The target is a DUF5615 domain-containing protein from Alphaproteobacteria, or possibly one domain of it: MRDPFLIDECLSPDLVALAHARGYDASHVVFRGLTGTADRDLLPIIRHEGFVFVTNNAKDFLKLYARENIHAGLVIIVPGGIPAEVQVRLFAAVLDEVEAMADLVNRIVEVFSDGSVEIRDWPME

The starting binder is an antibody Fv: VH: QVQLQESGAGLVKPSETLSLTCGVAGGSSRLSVWSWIRQPPGKGLEWIGEIYSVGITVYNPSLKSRVTISVDTSKSQFSLKLSSVTAADTAVYYCARLDSDREFYQENMYWGQGTLVTVSS VL: DIQMTQSPSILSASVGDRVTITCRASQSIGNRLAWYQQKPGKAPTLVIYDADDLQSGVPSRFSGTESGTEFTLTISSLQPDDFATYYCQQFFDTPHTFGQGTKLEIK

In silico complex, binder last:
Amino acid sequence: MRDPFLIDECLSPDLVALAHARGYDASHVVFRGLTGTADRDLLPIIRHEGFVFVTNNAKDFLKLYARENIHAGLVIIVPGGIPAEVQVRLFAAVLDEVEAMADLVNRIVEVFSDGSVEIRDWPME
Amino acid sequence: QVQLQESGAGLVKPSETLSLTCGVAGGSSRLSVWSWIRQPPGKGLEWIGEIYSVGITVYNPSLKSRVTISVDTSKSQFSLKLSSVTAADTAVYYCARLDSDREFYQENMYWGQGTLVTVSS
Amino acid sequence: DIQMTQSPSILSASVGDRVTITCRASQSIGNRLAWYQQKPGKAPTLVIYDADDLQSGVPSRFSGTESGTEFTLTISSLQPDDFATYYCQQFFDTPHTFGQGTKLEIK
């Protein structure tokens, strides 16, 4: 790989540091000057830059990604309201799972509070 | 259907350790965050800390030096220890569990009934 | 620590009234705010999660909104069962601080 990660505004910038330490390109919505950008308006940027987007807002982004013909992948940190240290631990589990994969095209990666990771197609066929 | 029940001594002497357990019945625990919250009589709520299924504990900095939260999955229990207590630690102590529903992406929060712990000589 | 300032401290209202309770965060917290209801001698119960997500089993007369760092809980038509103390709590960063509470009383 790999396509770069873009970390959603509500998640810790520490996830960028973790991705870099693991050899991935990554950025954050705030670092890109996109603070306060509506979710719908983030999609063209994500698409053009080939980002794998990382969010804890499953409801909104699953709806948005349901209308994408092709996307580079979506990572969902399922538990909300978690501190940065926990976010880092859960994102590390995601990176461990996706390391051997060629890409995440048209897939979502979910990580749960116990560190378990599930990968599935989205949109559903 | 998740039931939480706090237990432990209701009276603790100053400088000793407050020790509570929370018994858990029902529901899946693998997707849970476990926390302790307290409420001094007639006052507001204070978050003490929480433990995640991945084994990370996070504590309120005001209590961090005195607090330990742990889980015993074999007994379906999680516990709170607060050392070196004073009268300021008198409160109703609640255990709580936040479960994530994977299918609907909903959060379900369960609280115990609470138990009053009085710190008095 | 993120401070949560809740207003009003006491709210007097009648059955059928529309009431609004406000919490303001001392910094941006995204949508990471919960609302709780607490009746005397009882544990708090979750009403709203993530600013506007109604908890399962909570009546639809409850709703939440956010604007910047200001969050509101609205009860559209107050029922006798709704007289209680309400707390907000932020989940953006630890410690997960609570507002000081709003006591909703019968007028």

Residues are numbered sequentially along each chain, not by an antibody scheme. All structures and binding effects described here are predicted, and none is measured.

The site spans several kinds of surface. The target's Phe112 lies on a strand near acidic Glu110 and Glu118, beside a turn formed by Ser113 and Asp114. A loop from Pro79 to Pro83 leads into a helix carrying Glu85, Val86 and Arg89, and another helix presents Ala58, Lys59 and Leu62. The heavy chain covers most of this ground, with the light chain alongside.

What does heavy-chain E50M do in CDR-H2, where the glutamate only grazes the target's Pro83? The calculation disfavors it, so the start remains the running best. The methionine cannot be placed with confidence, leaving the cause unclear.

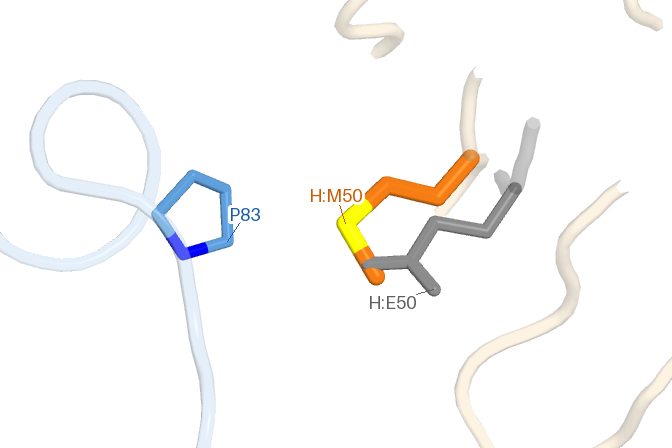
Heavy-chain E50M beside the target's Pro83, with the old side chain in gray, the new one in orange and target residues in blue. These views use one predicted model apiece and draw its polar contacts as dashes; the text follows the consensus of the predictions, so the two can differ.

How does heavy-chain S100Y fare together with light-chain G30H? The CDR-H3 serine hardly reaches the target's Val78 and Pro79, and the CDR-L1 glycine just brushes Cys10. The pair is favored and becomes the running best. The tyrosine rests on Val78 and the histidine on Cys10, although heavy-chain Tyr105 loses its hydrogen bond to the target's Glu110, and light-chain Thr94 leaves the target's Pro83. Larger side chains probably fill spare room, but neither mutation can take the credit alone.

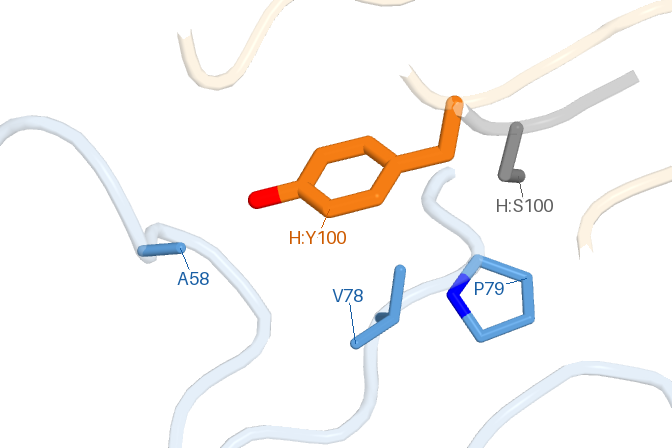
Heavy-chain S100Y with the target's Ala58, Val78 and Pro79.

What about heavy-chain V54L? This CDR-H2 valine lies against the target's Arg89 and Asp114, with a backbone hydrogen bond to Arg89. The calculation is indifferent, and valine stays. Leucine keeps only the Asp114 contact, suggesting that touching Arg89 from here is not essential.

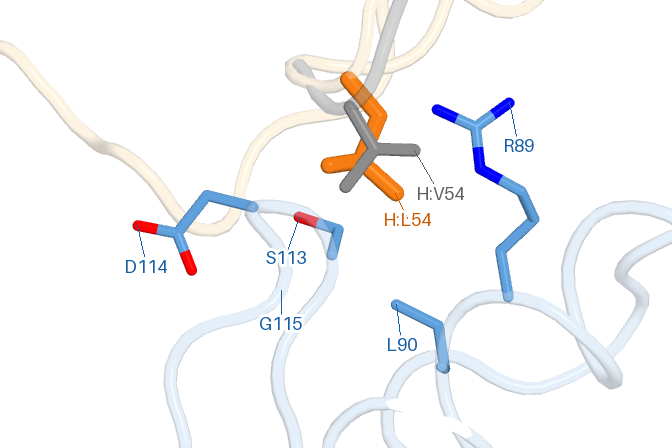
Heavy-chain V54L among the target's Arg89, Leu90, Ser113 and Asp114.

What happens when heavy-chain S29T accompanies light-chain D53I? The serine skims the target's Ser113, while the CDR-L2 aspartate forms a salt bridge with Lys59. The result is about level with the running best, and neither is kept. Threonine finds no stable contact, and isoleucine leans on Lys59 without pairing charges. Elsewhere, heavy-chain Arg30 gains a salt bridge to the target's Asp114, and heavy-chain Val54 a backbone hydrogen bond to Ser113, which may offset the loss.

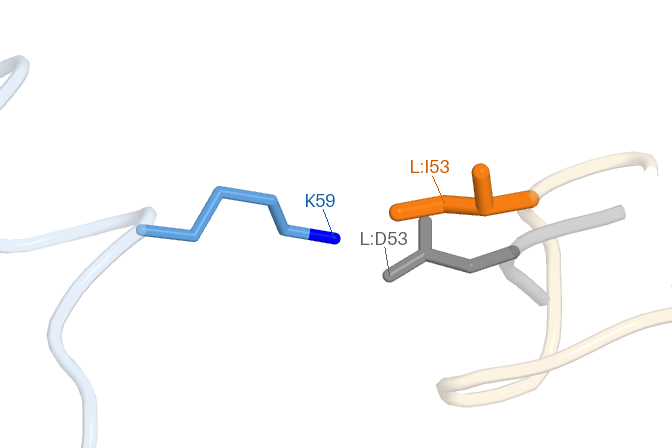
Light-chain D53I next to the target's Lys59.

How do heavy-chain S53Q and R102E compare with the running best? The serine touches the target's Asp114. The arginine lies on Phe112 and forms salt bridges with Glu110 and Glu118, but also sits near the target's positive Arg120. The pair is neither favored nor disfavored, and is set aside. Glutamine keeps the Asp114 contact and adds a hydrogen bond to Ser113, while glutamate stays on Phe112 but faces negative Glu118. Either charge meets some repulsion in this mixed patch, which may help explain the tie.

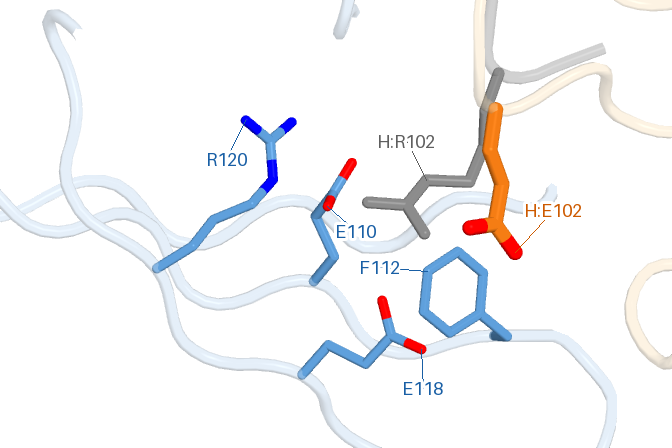
Heavy-chain R102E with the target's Glu110, Phe112, Glu118 and Arg120.

Does light-chain F92M matter, given that this CDR-L3 phenylalanine rests on the target's Cys10? The calculation sees little difference, so phenylalanine remains. Methionine covers the same cysteine, implying that nonpolar contact counts for more here than a ring.

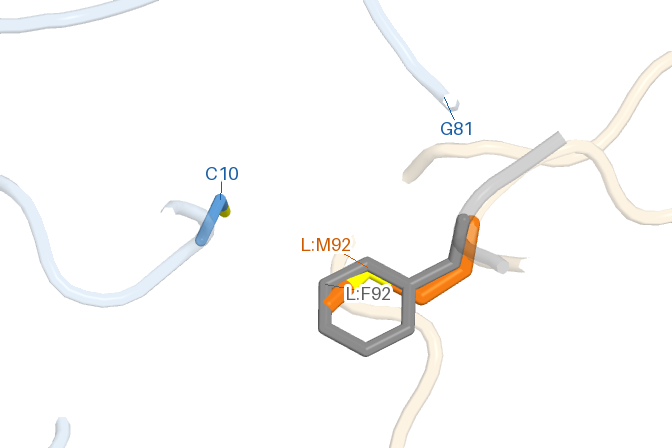
Light-chain F92M near the target's Cys10 and Gly81.

What comes of heavy-chain R30Y? This CDR-H1 arginine lies across the target's Phe112, Asp114 and Glu118, with a salt bridge to Glu118, a hydrogen bond to Ser116 and a backbone hydrogen bond to Ser113. The trial comes out about even, and arginine is retained. Tyrosine makes only glancing contact with Ser113 and Asp114, so the contacts do not explain why it holds level.

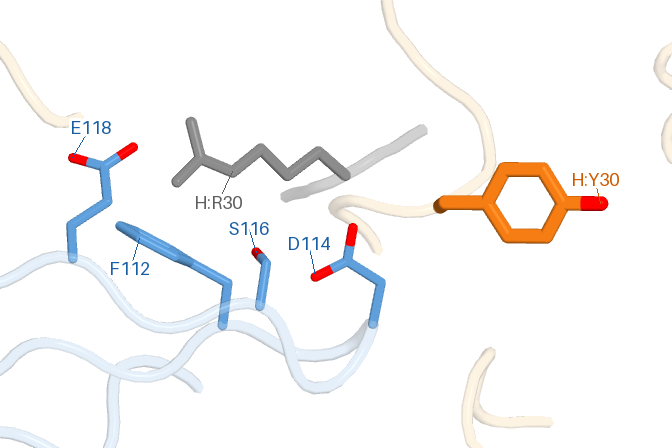
Heavy-chain R30Y with the target's Phe112, Asp114, Ser116 and Glu118.

How is heavy-chain I56V received, where the CDR-H2 isoleucine meets the target's helix at Glu85, Val86 and Arg89? The calculation has no preference, and isoleucine stays. Valine reaches the same residues, and heavy-chain Tyr100 picks up contact with the target's Ala58. A slightly smaller branched hydrophobe seems to do the same job.

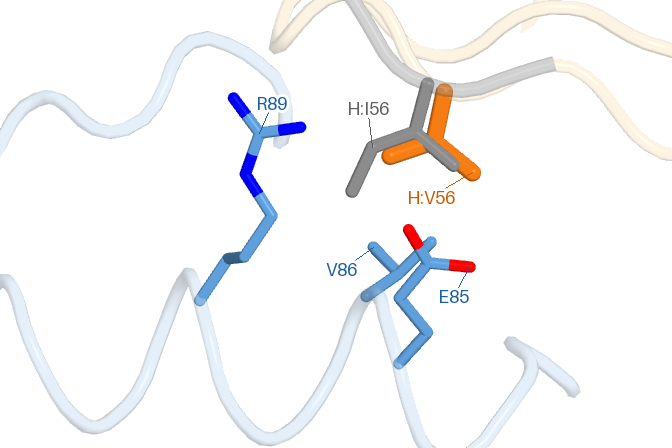
Heavy-chain I56V against the target's Glu85, Val86 and Arg89.

What is the effect of heavy-chain Y105Q in CDR-H3? The tyrosine touches the target's Leu62 and hydrogen-bonds to Arg120. Predicted binding is about the same, and the mutation is dropped. Glutamine gives up that bond but lies along Ala58, Lys59 and Leu62, perhaps a fair exchange.

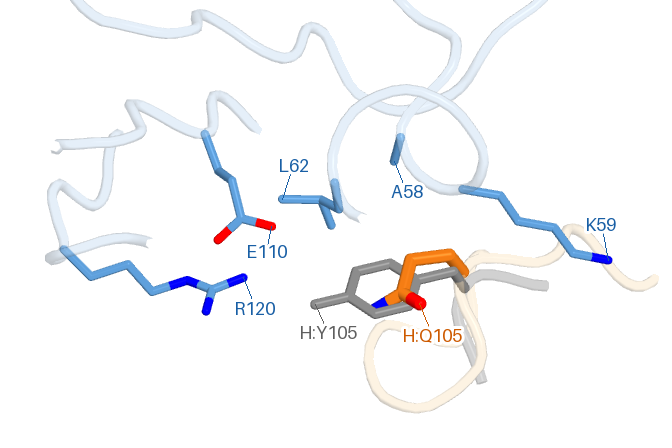
Heavy-chain Y105Q with the target's Ala58, Lys59, Leu62, Glu110 and Arg120.

And light-chain D93L, at a CDR-L3 aspartate with no lasting hold on the target? The calculation rates the two alike, so aspartate is kept. Leucine does not engage the target either, which probably explains why removing the charge matters little.

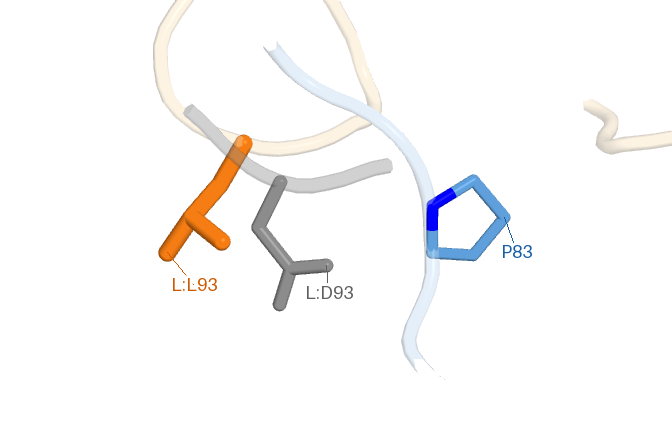
Light-chain D93L and the target's Pro83.

What follows from combining heavy-chain R30N and V54Q? The arginine has its network from the target's Phe112 to Glu118, and the valine touches Arg89 and Asp114. This is another tie, and the running best stands. Asparagine retains the Ser113 backbone bond and the Asp114 contact, while glutamine bonds to the backbone of Ser113. Heavy-chain Leu31 and Ser53 also gain hydrogen bonds to this turn, possibly making up for the lost salt bridge.

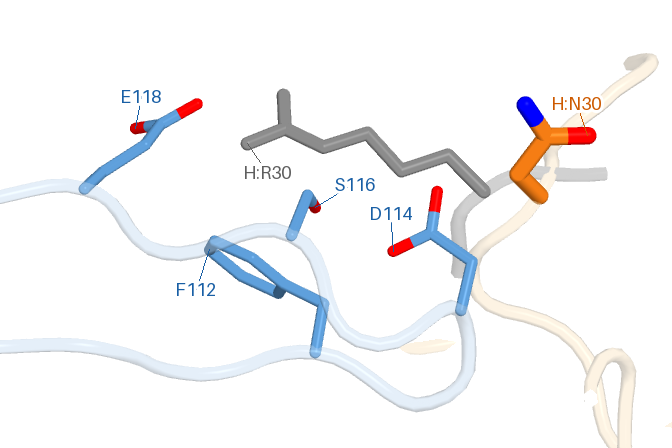
Heavy-chain R30N beside the target's Phe112, Asp114, Ser116 and Glu118.

Where do light-chain H30I and F91Y leave the design? The histidine sits on the target's Cys10, and the phenylalanine shares a backbone-to-backbone hydrogen bond with Gly81. The calculation favors neither version, so the pair is not adopted. Isoleucine contacts the target's Glu9 instead, and tyrosine only grazes Gly81. This part of the interface appears to tolerate some rearrangement.

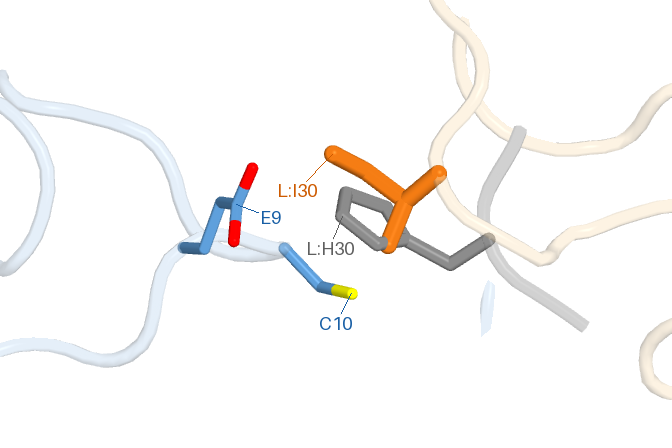
Light-chain H30I with the target's Glu9 and Cys10.

What does light-chain R32M change? In the running best, this CDR-L1 arginine scarcely meets the target's Gly80. The outcome is essentially unchanged, and arginine stays. Methionine settles against the target's Cys10, but that contact alone seems to add little.

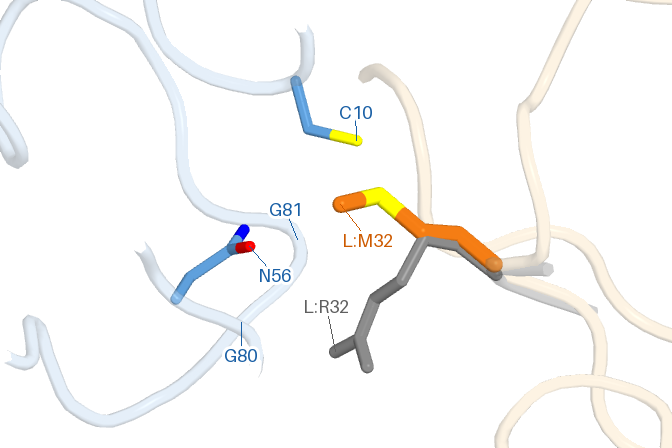
Light-chain R32M among the target's Cys10, Asn56, Gly80 and Gly81.

How about heavy-chain L31S, replacing a CDR-H1 leucine that leans on the target's Phe112? It is favored by the calculation and joins the running best. Serine still touches Phe112 and adds a backbone hydrogen bond to Ser113. Heavy-chain Tyr100 and Glu107 also gain contacts with the target's Ala58 and Pro79, respectively. A small, neutral side chain may let the neighboring loops sit closer.

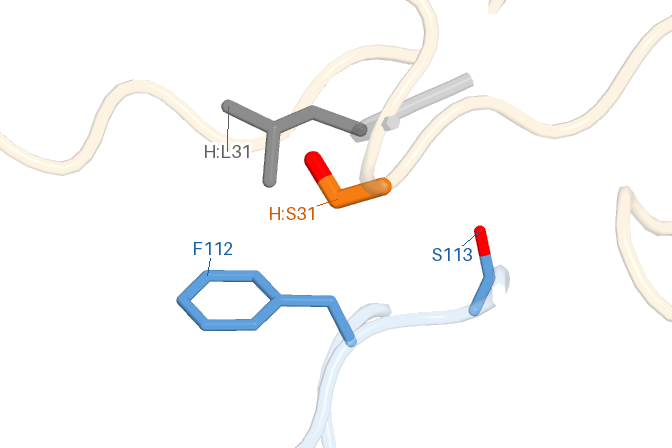
Heavy-chain L31S beside the target's Phe112 and Ser113.

What does light-chain K32 offer in the mutation R32K, where the arginine now brushes the target's Gly80 and Gly81? The calculation favors it, and it is carried forward. Lysine rests on the target's Cys10 and hydrogen-bonds to Asn56. Methionine reached Cys10 without benefit in an earlier background, and arginine bonded to Asn56 in the starting design, so the advantage may lie in doing both at once.

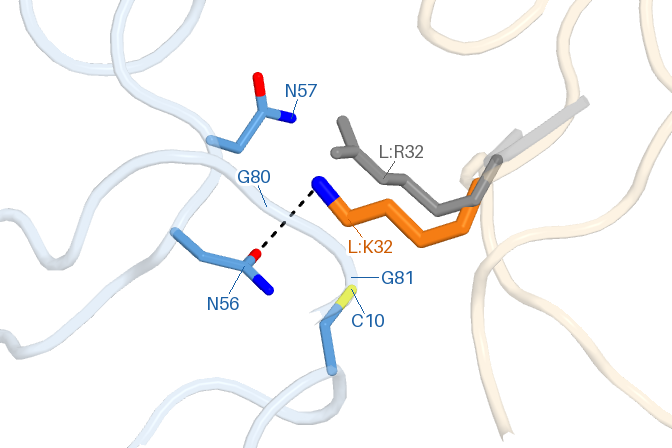
Light-chain R32K with the target's Cys10, Asn56, Asn57, Gly80 and Gly81.

How do heavy-chain S31D and I56T fare together? The serine engages the target's Phe112 and Ser113, and the isoleucine spans Glu85, Val86 and Arg89. The pair is strongly disfavored and is discarded. Aspartate keeps Phe112 but loses the Ser113 bond, while threonine keeps Val86, hydrogen-bonds to Arg89 and leaves Glu85. Heavy-chain Val33 and Leu98 also come away from the target's Pro79, and heavy-chain Arg30 no longer lies against Glu118. An acid near the target's Asp114, a polar group on Val86, or both could be responsible, and this trial cannot separate them.

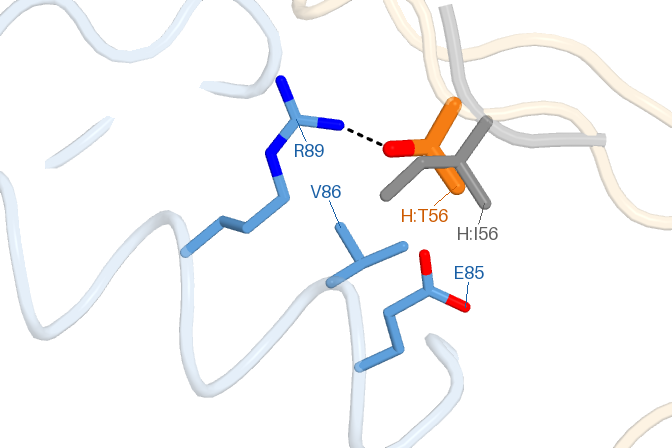
Heavy-chain I56T against the target's Glu85, Val86 and Arg89.

What happens with heavy-chain R30H? The arginine now covers the target's Phe112, Asp114 and Glu118, with hydrogen bonds to Ser113, Asp114 and Ser116 and a salt bridge to Glu118. The calculation disfavors the mutation, so arginine remains. Histidine keeps only Phe112. The lost network is a tempting explanation, but tyrosine shed those contacts earlier at no clear cost. The network may matter more in this later background, though the contacts do not settle it.

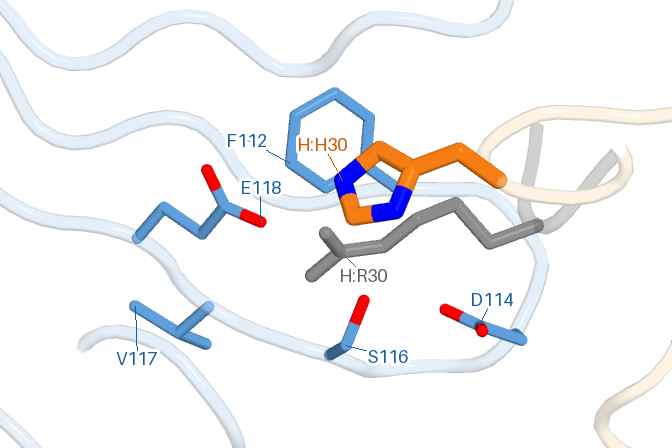
Heavy-chain R30H with the target's Phe112, Asp114, Ser116, Val117 and Glu118.

The best design of the series carries heavy-chain L31S and S100Y with light-chain G30H and R32K. The calculation strongly favors it over the start, with moderate confidence in the predicted interface.

Its sequence is: VH: QVQLQESGAGLVKPSETLSLTCGVAGGSSRSSVWSWIRQPPGKGLEWIGEIYSVGITVYNPSLKSRVTISVDTSKSQFSLKLSSVTAADTAVYYCARLDYDREFYQENMYWGQGTLVTVSS VL: DIQMTQSPSILSASVGDRVTITCRASQSIHNKLAWYQQKPGKAPTLVIYDADDLQSGVPSRFSGTESGTEFTLTISSLQPDDFATYYCQQFFDTPHTFGQGTKLEIK

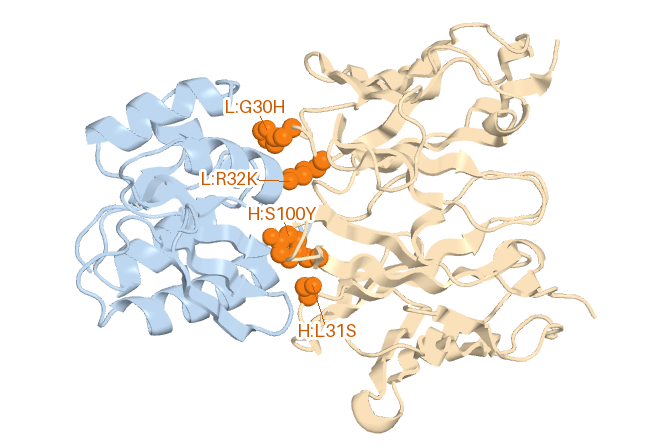
The whole final complex, with the target in pale blue, the binder in pale orange and side chains that differ from the start as orange spheres.

So what does this target want? Around its Phe112 and the adjoining turn, the predictions favor a close-fitting CDR-H1 that makes backbone hydrogen bonds, with small, neutral serine at heavy-chain 31. Arginine at heavy-chain 30 reaches the target's Glu118, although some replacements are tolerated. Against the target's Val86, the modelled interface uses aromatic heavy-chain Tyr52 and a branched hydrophobe, isoleucine or valine, at heavy-chain 56.

Larger residues at heavy-chain 100 and light-chain 30 are favored as a pair, with tyrosine on the target's Val78 and histidine on Cys10. At light-chain 32 the preference is lysine, which combines a nonpolar stem with a hydrogen-bonding tip. Heavy-chain 54 and 105 and light-chain 92 and 93 each accept the single substitution tried. The predictions argue against methionine at heavy-chain 50, histidine at heavy-chain 30 and, most strongly, aspartate at heavy-chain 31 combined with threonine at heavy-chain 56.